Editing an antibody against the BRCT domain of a DNA ligase

The target is the BRCT domain of DNA ligase from Limosilactobacillus reuteri: NPDSEWNGRRVVLTGKLTEMTRGEAKSWLENHGAKVTESVSKKTDIVIAGADAGSKLTKAQNLGIDVWNEQQFSQAMKEEQ

The starting antibody Fv, numbered sequentially along each chain, is: VH: QVQLQQPGTDLVKPGASVKLSCKASGYSITFFLFHWVKQRPGQGLEWIGNISPLLGLVNQNEKFKNKATLTVDKSSSTAYMHLSSLTSEDSAVYYCAINRLRHKYWGQGTTLTVSS VL: DIVMTQSQKFMSTSVGDRVSVTCKASQNVDDRVAWYQQKPGQSPKALIYSAFNRISGVPDRFTGSGSGTDFTLTISDVQSEDLTEYFCEQRFDLPRTFGGGTKLEIK

This is the structural model for those sequences.
């Protein structure tokens, strides 16, 4: 969806999700134009952190990158529809 | 939705310290980074730093290393910035902010006046 | 620190005109630039993120462009409420840094 606010955003998924699988989250993001990557970097726009997120969460903090929990992501998905 | 509440004004004497507050309501703050920004009259914005409530980690602009100390109280959902050894150059509006993809939240700012 | 320079502090324009506010980074920041509007007595309001992407609810007369070091906020069909101050911010590295601001004024 080229009109989505997610279009062009670089997103990292980390940790365990409970409301959806990481595959479902990745597919949704890519369908809305986001680039889902495995590593947090200075180019990352947002990290979506589930349970037990670990070192990627710490790296996001150290780089000043926004972090969302699963509930915030789920709400954003609903608002995009 | 998140709202950020800051006191509107504070008047202090040179040499004193002050603790500015930023209270978040409407959402859990655990995953948000609280940012602090300084704006002197007629001047631009200066990023002071941010703090993660989850990890307690602070990233801070080196210019403010010995001036500002950032803390957060998760139980009250309040971020704090302690400013020490105040001078007239510390007179400014201080904003707190949290960025979200769909919602951008800024406090109204606290106008700090340092005057003898 | 990455320096963000808005070389014009003031720009005169008229309602209905097209105006471009520029911002130059001291090094490559990819597309990691945001634009803000600030009206007197108010906190900043985000307009554009990642150089091109308009925040929801921001009028489509605001467009962002640029990458690398040179960035532009363009306002087409300027309205009276647009005659205020605009700042850029780089989000590529810490510390986050802002441009010095550009005030749009009525001619």

All structures and outcomes here are computed rather than measured, with each effect judged by comparing predicted interfaces.

Round 1 makes heavy Leu55Tyr, Asn59Thr, Asn99Trp and Leu101Glu, and predicted affinity falls sharply. In the parent, the best design so far, heavy Leu55 and Asn59 in CDR-H2 both contact target Gln61, while heavy Leu101 in CDR-H3 rests against target Trp6, Arg9 and Trp68. Placing a charge beside two tryptophans could be costly, but the model cannot place the variant reliably, so this remains a guess.

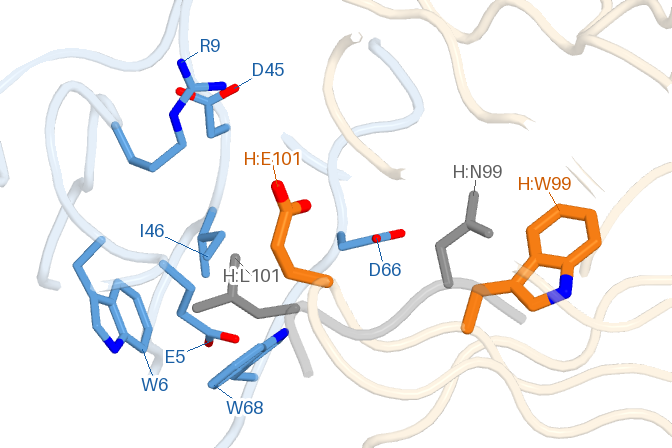
Heavy Leu101Glu and Asn99Trp near target Trp6, Arg9, Asp66 and Trp68, with old side chains gray, new ones orange and target residues blue. These views use one predicted model apiece and draw its polar contacts as dashes; a bond that most other predictions lack is treated as absent in the text.

Round 2 pairs heavy Ser28Asn with Leu101Tyr. By the model, this variant is less likely to bind. Heavy Ser28, in CDR-H1, has no stable contact to lose, so suspicion falls on fitting a larger ring into the leucine's place. No dependable pose emerges to test that idea.

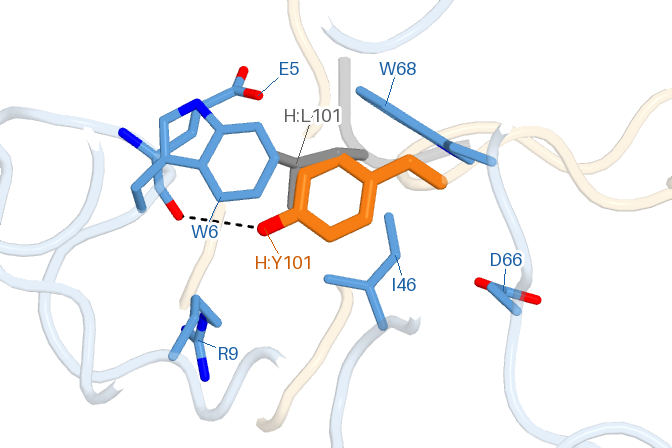
Heavy Leu101Tyr near target Trp6, Arg9 and Trp68.

In round 3, heavy Leu33Ile, Ser52Ala and Leu57Phe join light Asp30Pro, and computed binding goes down steeply. Alanine lacks the hydroxyl with which heavy Ser52 hydrogen-bonds to target Gln61, and proline cannot form the salt bridge from light Asp30 to target Lys43. Either loss could matter, though the new pose is again uncertain.

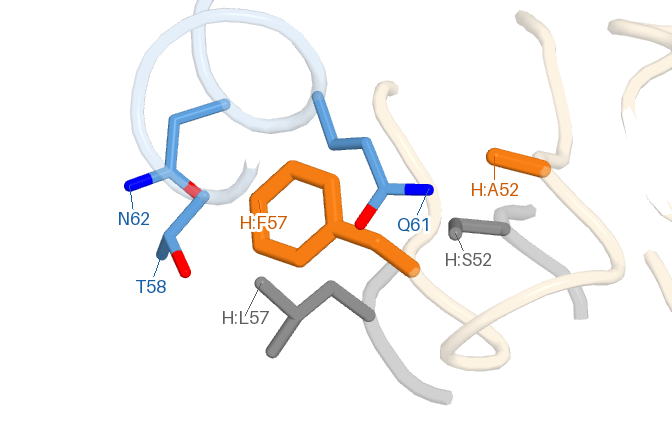
Heavy Leu57Phe and Ser52Ala near target Thr58, Gln61 and Asn62.

Round 4 tries heavy Leu101Val with light Asp31Glu, Tyr49Asn and Ser56His. Predicted affinity is much lower. Light Tyr49, a framework residue, both packs against target Arg9 and hydrogen-bonds to it, and light Asp31 pairs with target Arg10. Shortening the first and lengthening the second may spoil that fit, but there is no trustworthy structure to inspect. The starting design remains the parent.

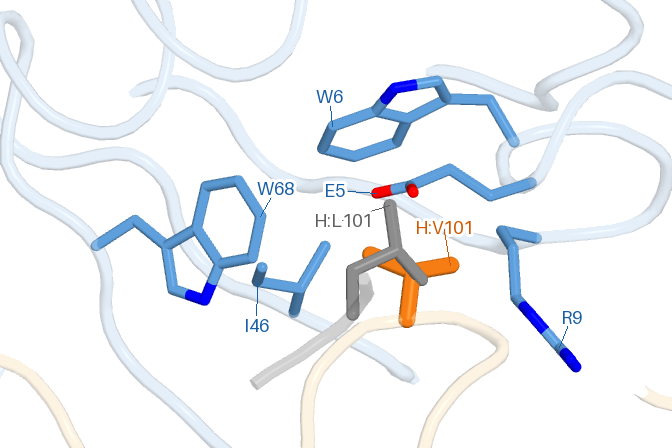
Heavy Leu101Val near target Trp6, Arg9 and Trp68.

Round 5 combines heavy Arg102Leu and His103Val with light Arg32Lys and Asn53Arg, and predicted affinity rises sharply. Heavy Arg102 only grazes the target, whereas leucine packs against target Arg9 and Asp45. In CDR-L1, light Lys32 keeps the arginine's salt bridge to target Asp45 and, in this pose, avoids its close approach to positively charged target Arg10. Light Arg53 in CDR-L2 gains a hydrogen bond to the backbone of target Asn7, albeit near target Arg9, while heavy Val103 makes no lasting contact.

Added packing and less repulsion plausibly outweigh the losses, which include the salt bridge from light Asp30 to target Lys43. No single edit can be credited, and all four pass into the new parent.

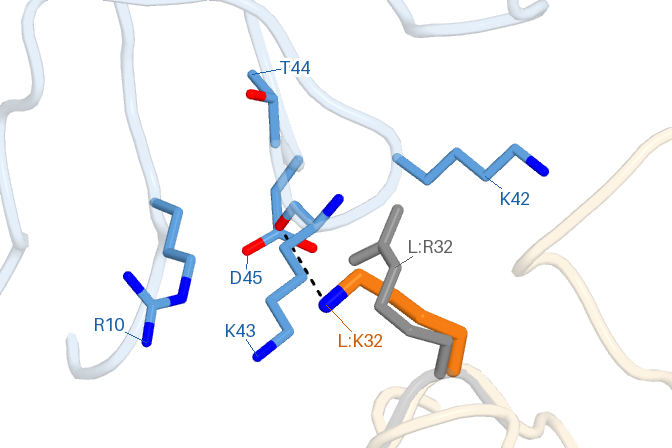
Light Arg32Lys near target Arg10, Lys43, Thr44 and Asp45.

Round 6 brings heavy Phe32Tyr, Ser52Asp and Leu55Phe together with light Arg53Lys. The set is predicted to destabilize the complex. Heavy Phe55 touches more of the target than leucine does, but heavy Asp52 loses the serine's hydrogen bond to target Gln61, and light Lys53 trades target Asn7 for the backbone of target Ser4. Extra packing seemingly fails to repay the displaced polar contacts.

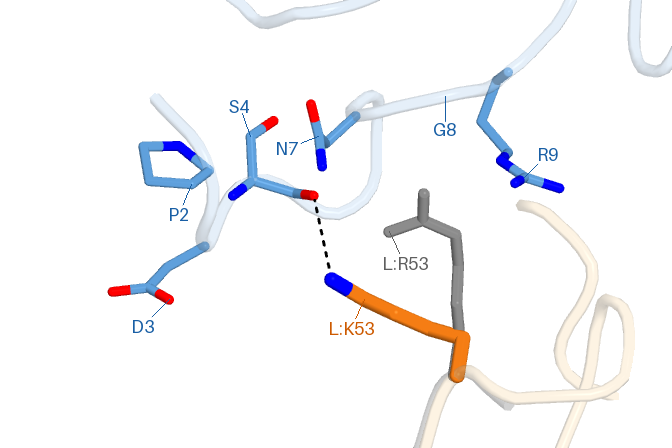
Light Arg53Lys near target Ser4, Asn7 and Arg9.

Round 7 makes heavy Leu55Arg and, in CDR-L3, light Asp93Ser, Leu94Tyr and Arg96Phe. Computed binding goes down a long way. Light Tyr94 spreads along target Gln61 to Gly64, yet light Ser93 reduces a salt bridge with target Lys42 to a hydrogen bond, and light Phe96 cannot donate the arginine's hydrogen bond to the backbone of target Gly64. CDR-H3 also loses packing on the target's tryptophans, so the damage may extend beyond the edited sites.

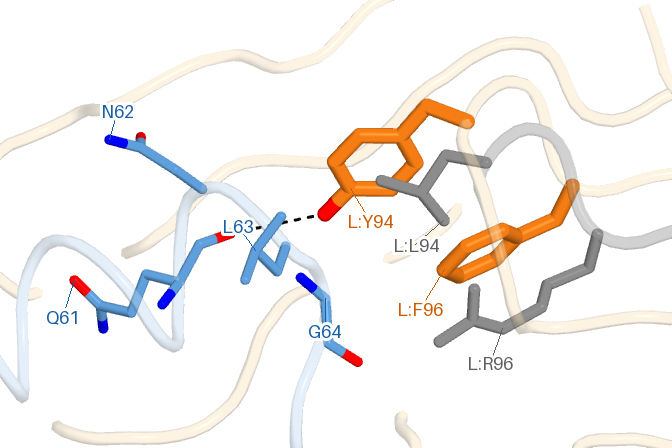
Light Leu94Tyr and Arg96Phe near target Gln61, Asn62, Leu63 and Gly64.

With heavy Ser28Asn, Ser52Thr and Leu101Val plus light Tyr49His in round 8, predicted affinity is lower. Light His49 preserves the contacts with target Arg9. However, heavy Thr52 misses target Gln61 despite having a hydroxyl, the shorter heavy Val101 no longer reaches target Ile46, and heavy residue 28 loses a backbone hydrogen bond to target Gln72. Even conservative edits can alter the geometry a contact needs.

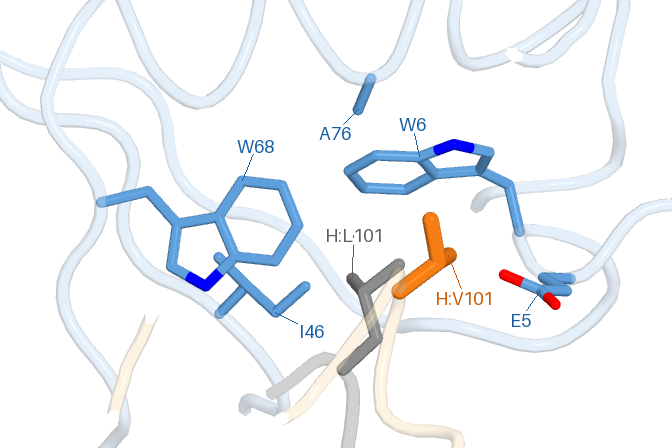
Heavy Leu101Val near target Glu5, Trp6, Ile46 and Trp68.

Round 9 tests heavy Phe31Trp and Phe32Gly with light Asp30Asn and Ser50Lys, and the model rates binding less likely. Heavy Trp31 shifts from target Ala49 and Val67 toward Trp68 and Gln72, while glycine gives up heavy Phe32's packing on target Trp68. Light Lys50 gains a salt bridge to target Asp45 as light Lys32 loses its own, suggesting that the two lysines compete for one partner.

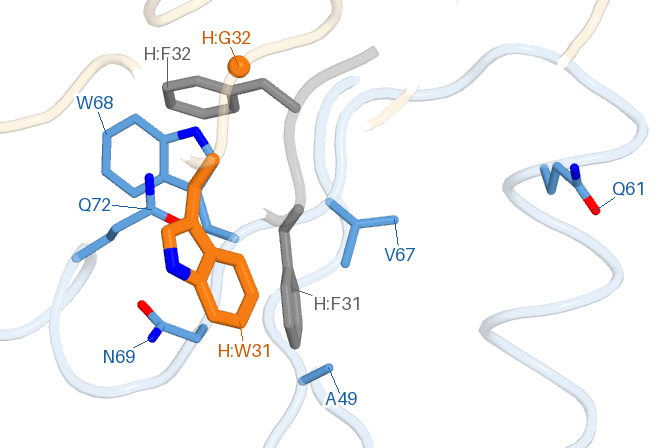
Heavy Phe31Trp and Phe32Gly near target Ala49, Val67, Trp68 and Asn69.

In round 10 the edits are heavy Asn59Thr and Asn99Tyr with light Tyr49Trp and Leu94Val. Predicted affinity falls. Heavy Thr59 loses the hydrogen bond to the backbone of target Gln61, light Trp49 only brushes target Arg9, and light Val94 nearly loses touch with target Leu63. Heavy Tyr99 adds no real contact, so these weakened contacts probably go uncompensated.

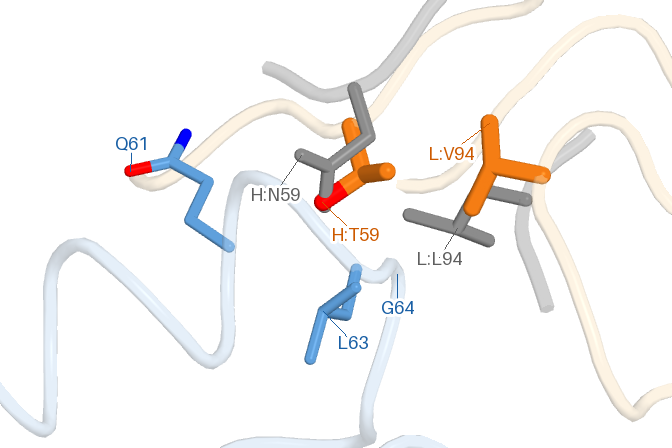
Heavy Asn59Thr and light Leu94Val near target Gln61, Leu63 and Gly64, with the old binder laid onto the new pose.

Round 11 combines heavy Ile29Phe and Ser52Asp with light Tyr49Asn and Arg53Tyr, and is predicted to destabilize the complex greatly. Heavy Asp52 again fails to hold target Gln61, and light Asn49 scarcely reaches target Arg9. Light Tyr53 lies against target Asn7 and Gly8 without the arginine's hydrogen bond. Both chains thus appear to lose polar anchors at once.

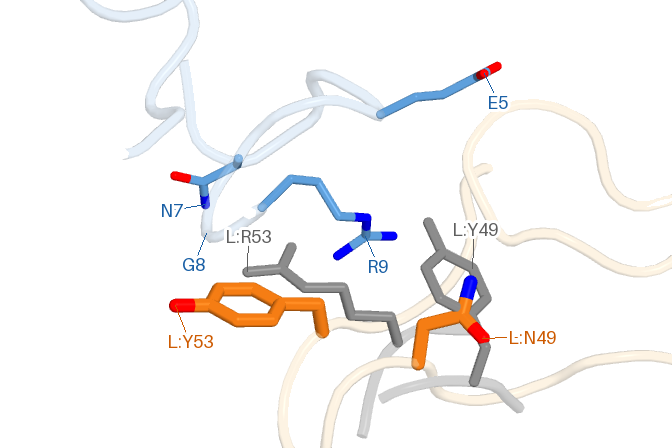
Light Arg53Tyr and Tyr49Asn near target Asn7, Gly8 and Arg9.

Round 12 makes heavy Leu55Lys, Arg100Glu and Leu101Thr with light Asp30Asn. Predicted affinity is far lower. The parent's heavy Arg100 forms salt bridges with target Glu5 and Glu79, so glutamate would turn attraction into repulsion, and threonine offers target Trp6 and Trp68 less nonpolar surface. Both explanations are tentative because the model settles on no reliable pose.

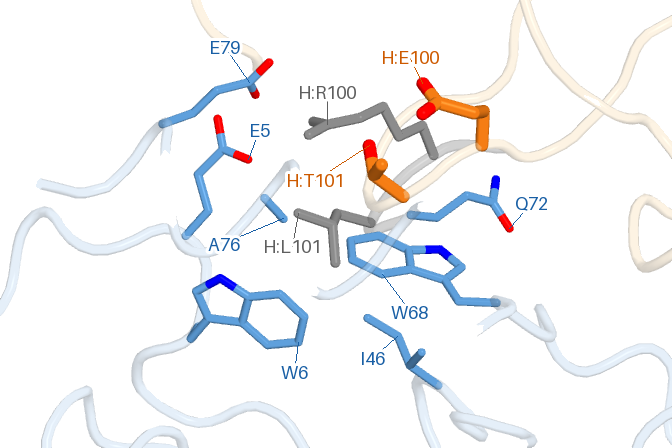
Heavy Leu101Thr and Arg100Glu near target Glu5, Trp6, Trp68 and Glu79.

Round 13 tries heavy Ser28Asn, Ile29Leu and Leu101Tyr with light Leu94Val, and computed binding goes up. Heavy Tyr101 leaves target Glu5, Trp6 and Ile46, keeps target Trp68, and gains packing and a backbone hydrogen bond at target Gln72. Light Val94 still packs against target Leu63. Heavy Asn28 and Leu29 have little contact, but neighboring heavy Thr30 now hydrogen-bonds to target Asn69.

Heavy Ser28Asn and Leu101Tyr together lower predicted affinity in round 2, so their effect appears to depend on the surrounding sequence, perhaps through how the loops sit. All four edits are carried forward.

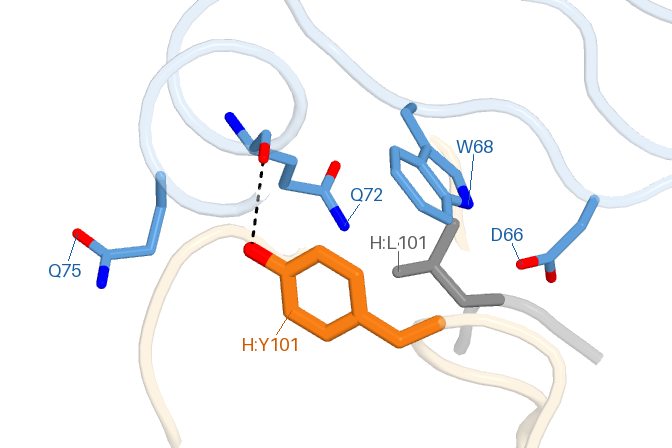
Heavy Leu101Tyr near target Asp66, Trp68, Gln72 and Gln75, with the old binder laid onto the new pose.

Round 14 pairs heavy Thr30Glu with light Pro95His. Predicted affinity is higher. Heavy Glu30 keeps the hydrogen bond to target Asn69, and light residue 95 has no stable target contact before or after. A carboxylate may be a better acceptor for the asparagine's amide, but the contacts do not really explain the gain. Both edits enter the parent.

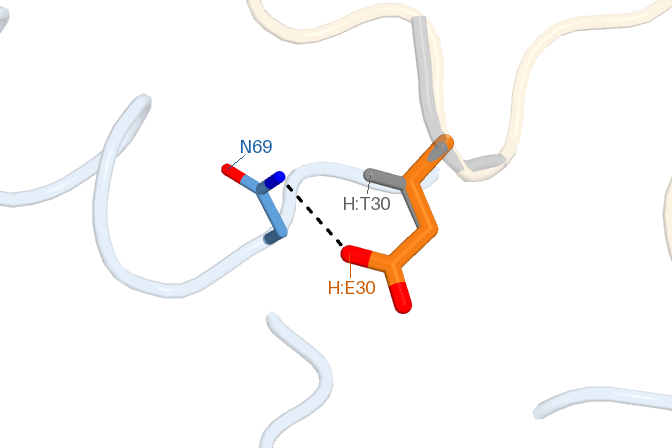
Heavy Thr30Glu beside target Asn69.

In round 15, heavy Ser52Ile and light Arg96Tyr make the antibody much less likely to bind, by the model. Light Tyr96 keeps the hydrogen bond to the backbone of target Gly64. Heavy Ile52 can only pack against target Gln61, and heavy Phe31 and Leu33 lose their contacts with that residue too. This points toward disruption around the glutamine, although losing the arginine's charge may also count.

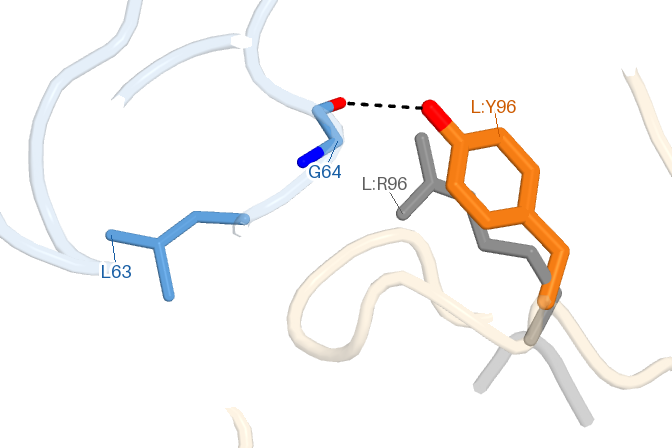
Light Arg96Tyr near target Leu63 and Gly64.

Round 16 makes heavy Phe32Tyr, Leu55Tyr and Leu57Tyr with light Phe92Ile, and predicted affinity falls steeply. Heavy Tyr55 exchanges target Thr58 for target Leu57, the other two tyrosines merely graze the surface, and light Ile92 still packs against target Lys42. Heavy Asn28 loses target Gln72. These modest shifts do not account for so large a drop.

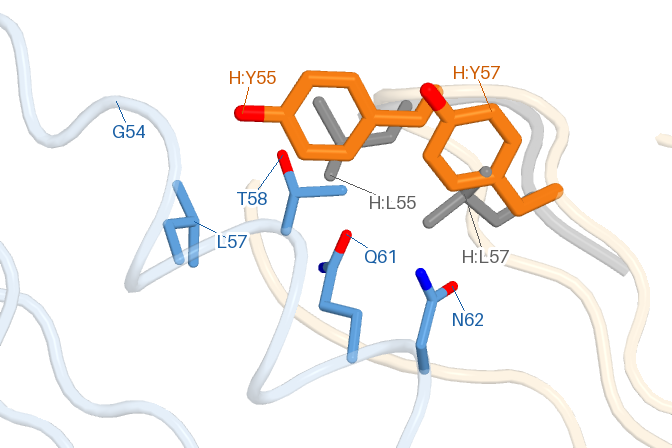
Heavy Leu55Tyr and Leu57Tyr near target Leu57, Thr58, Gln61 and Asn62.

The best design is therefore the one from round 14, carrying the edits of rounds 5, 13 and 14, with a confidently modelled interface and far higher predicted affinity than the start: VH: QVQLQQPGTDLVKPGASVKLSCKASGYNLEFFLFHWVKQRPGQGLEWIGNISPLLGLVNQNEKFKNKATLTVDKSSSTAYMHLSSLTSEDSAVYYCAINRYLVKYWGQGTTLTVSS VL: DIVMTQSQKFMSTSVGDRVSVTCKASQNVDDKVAWYQQKPGQSPKALIYSAFRRISGVPDRFTGSGSGTDFTLTISDVQSEDLTEYFCEQRFDVHRTFGGGTKLEIK

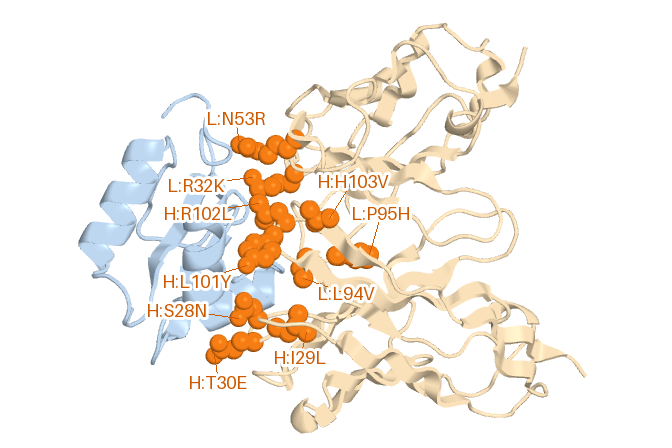
The whole final complex, with the target pale blue, the binder pale orange and side chains that differ from the start as orange spheres.

The predictions favor a binder that surrounds Gln61 on the target's helix, with a small hydrogen-bonding serine at heavy 52, asparagine at heavy 59 and leucine at heavy 55. Nearby they favor hydrophobic packing: heavy Phe31 on target Ala49, Leu57 and Val67, heavy Tyr101 on target Trp68 and Gln72, and heavy Leu102 on target Ile46 and Asp66. Heavy Glu30 supplies a hydrogen bond to target Asn69.

On the light chain, the predictions favor matched charges and polar contacts: Lys32 for target Asp45, Asp30 for target Arg10, Asp93 for target Lys42, Tyr49 for target Arg9, and Arg53 and Arg96 for the target backbone at Asn7 and Gly64. Some like-charge contacts persist, including light Lys32 back beside target Arg10, so the match need not be perfect.

The predictions argue against replacing heavy Ser52 or light Tyr49, putting aromatic or charged residues at heavy 55, reversing the charge of heavy Arg100, or making light 96 aromatic. Because every round changes several residues, these preferences are inferred from combinations and may shift with the parent.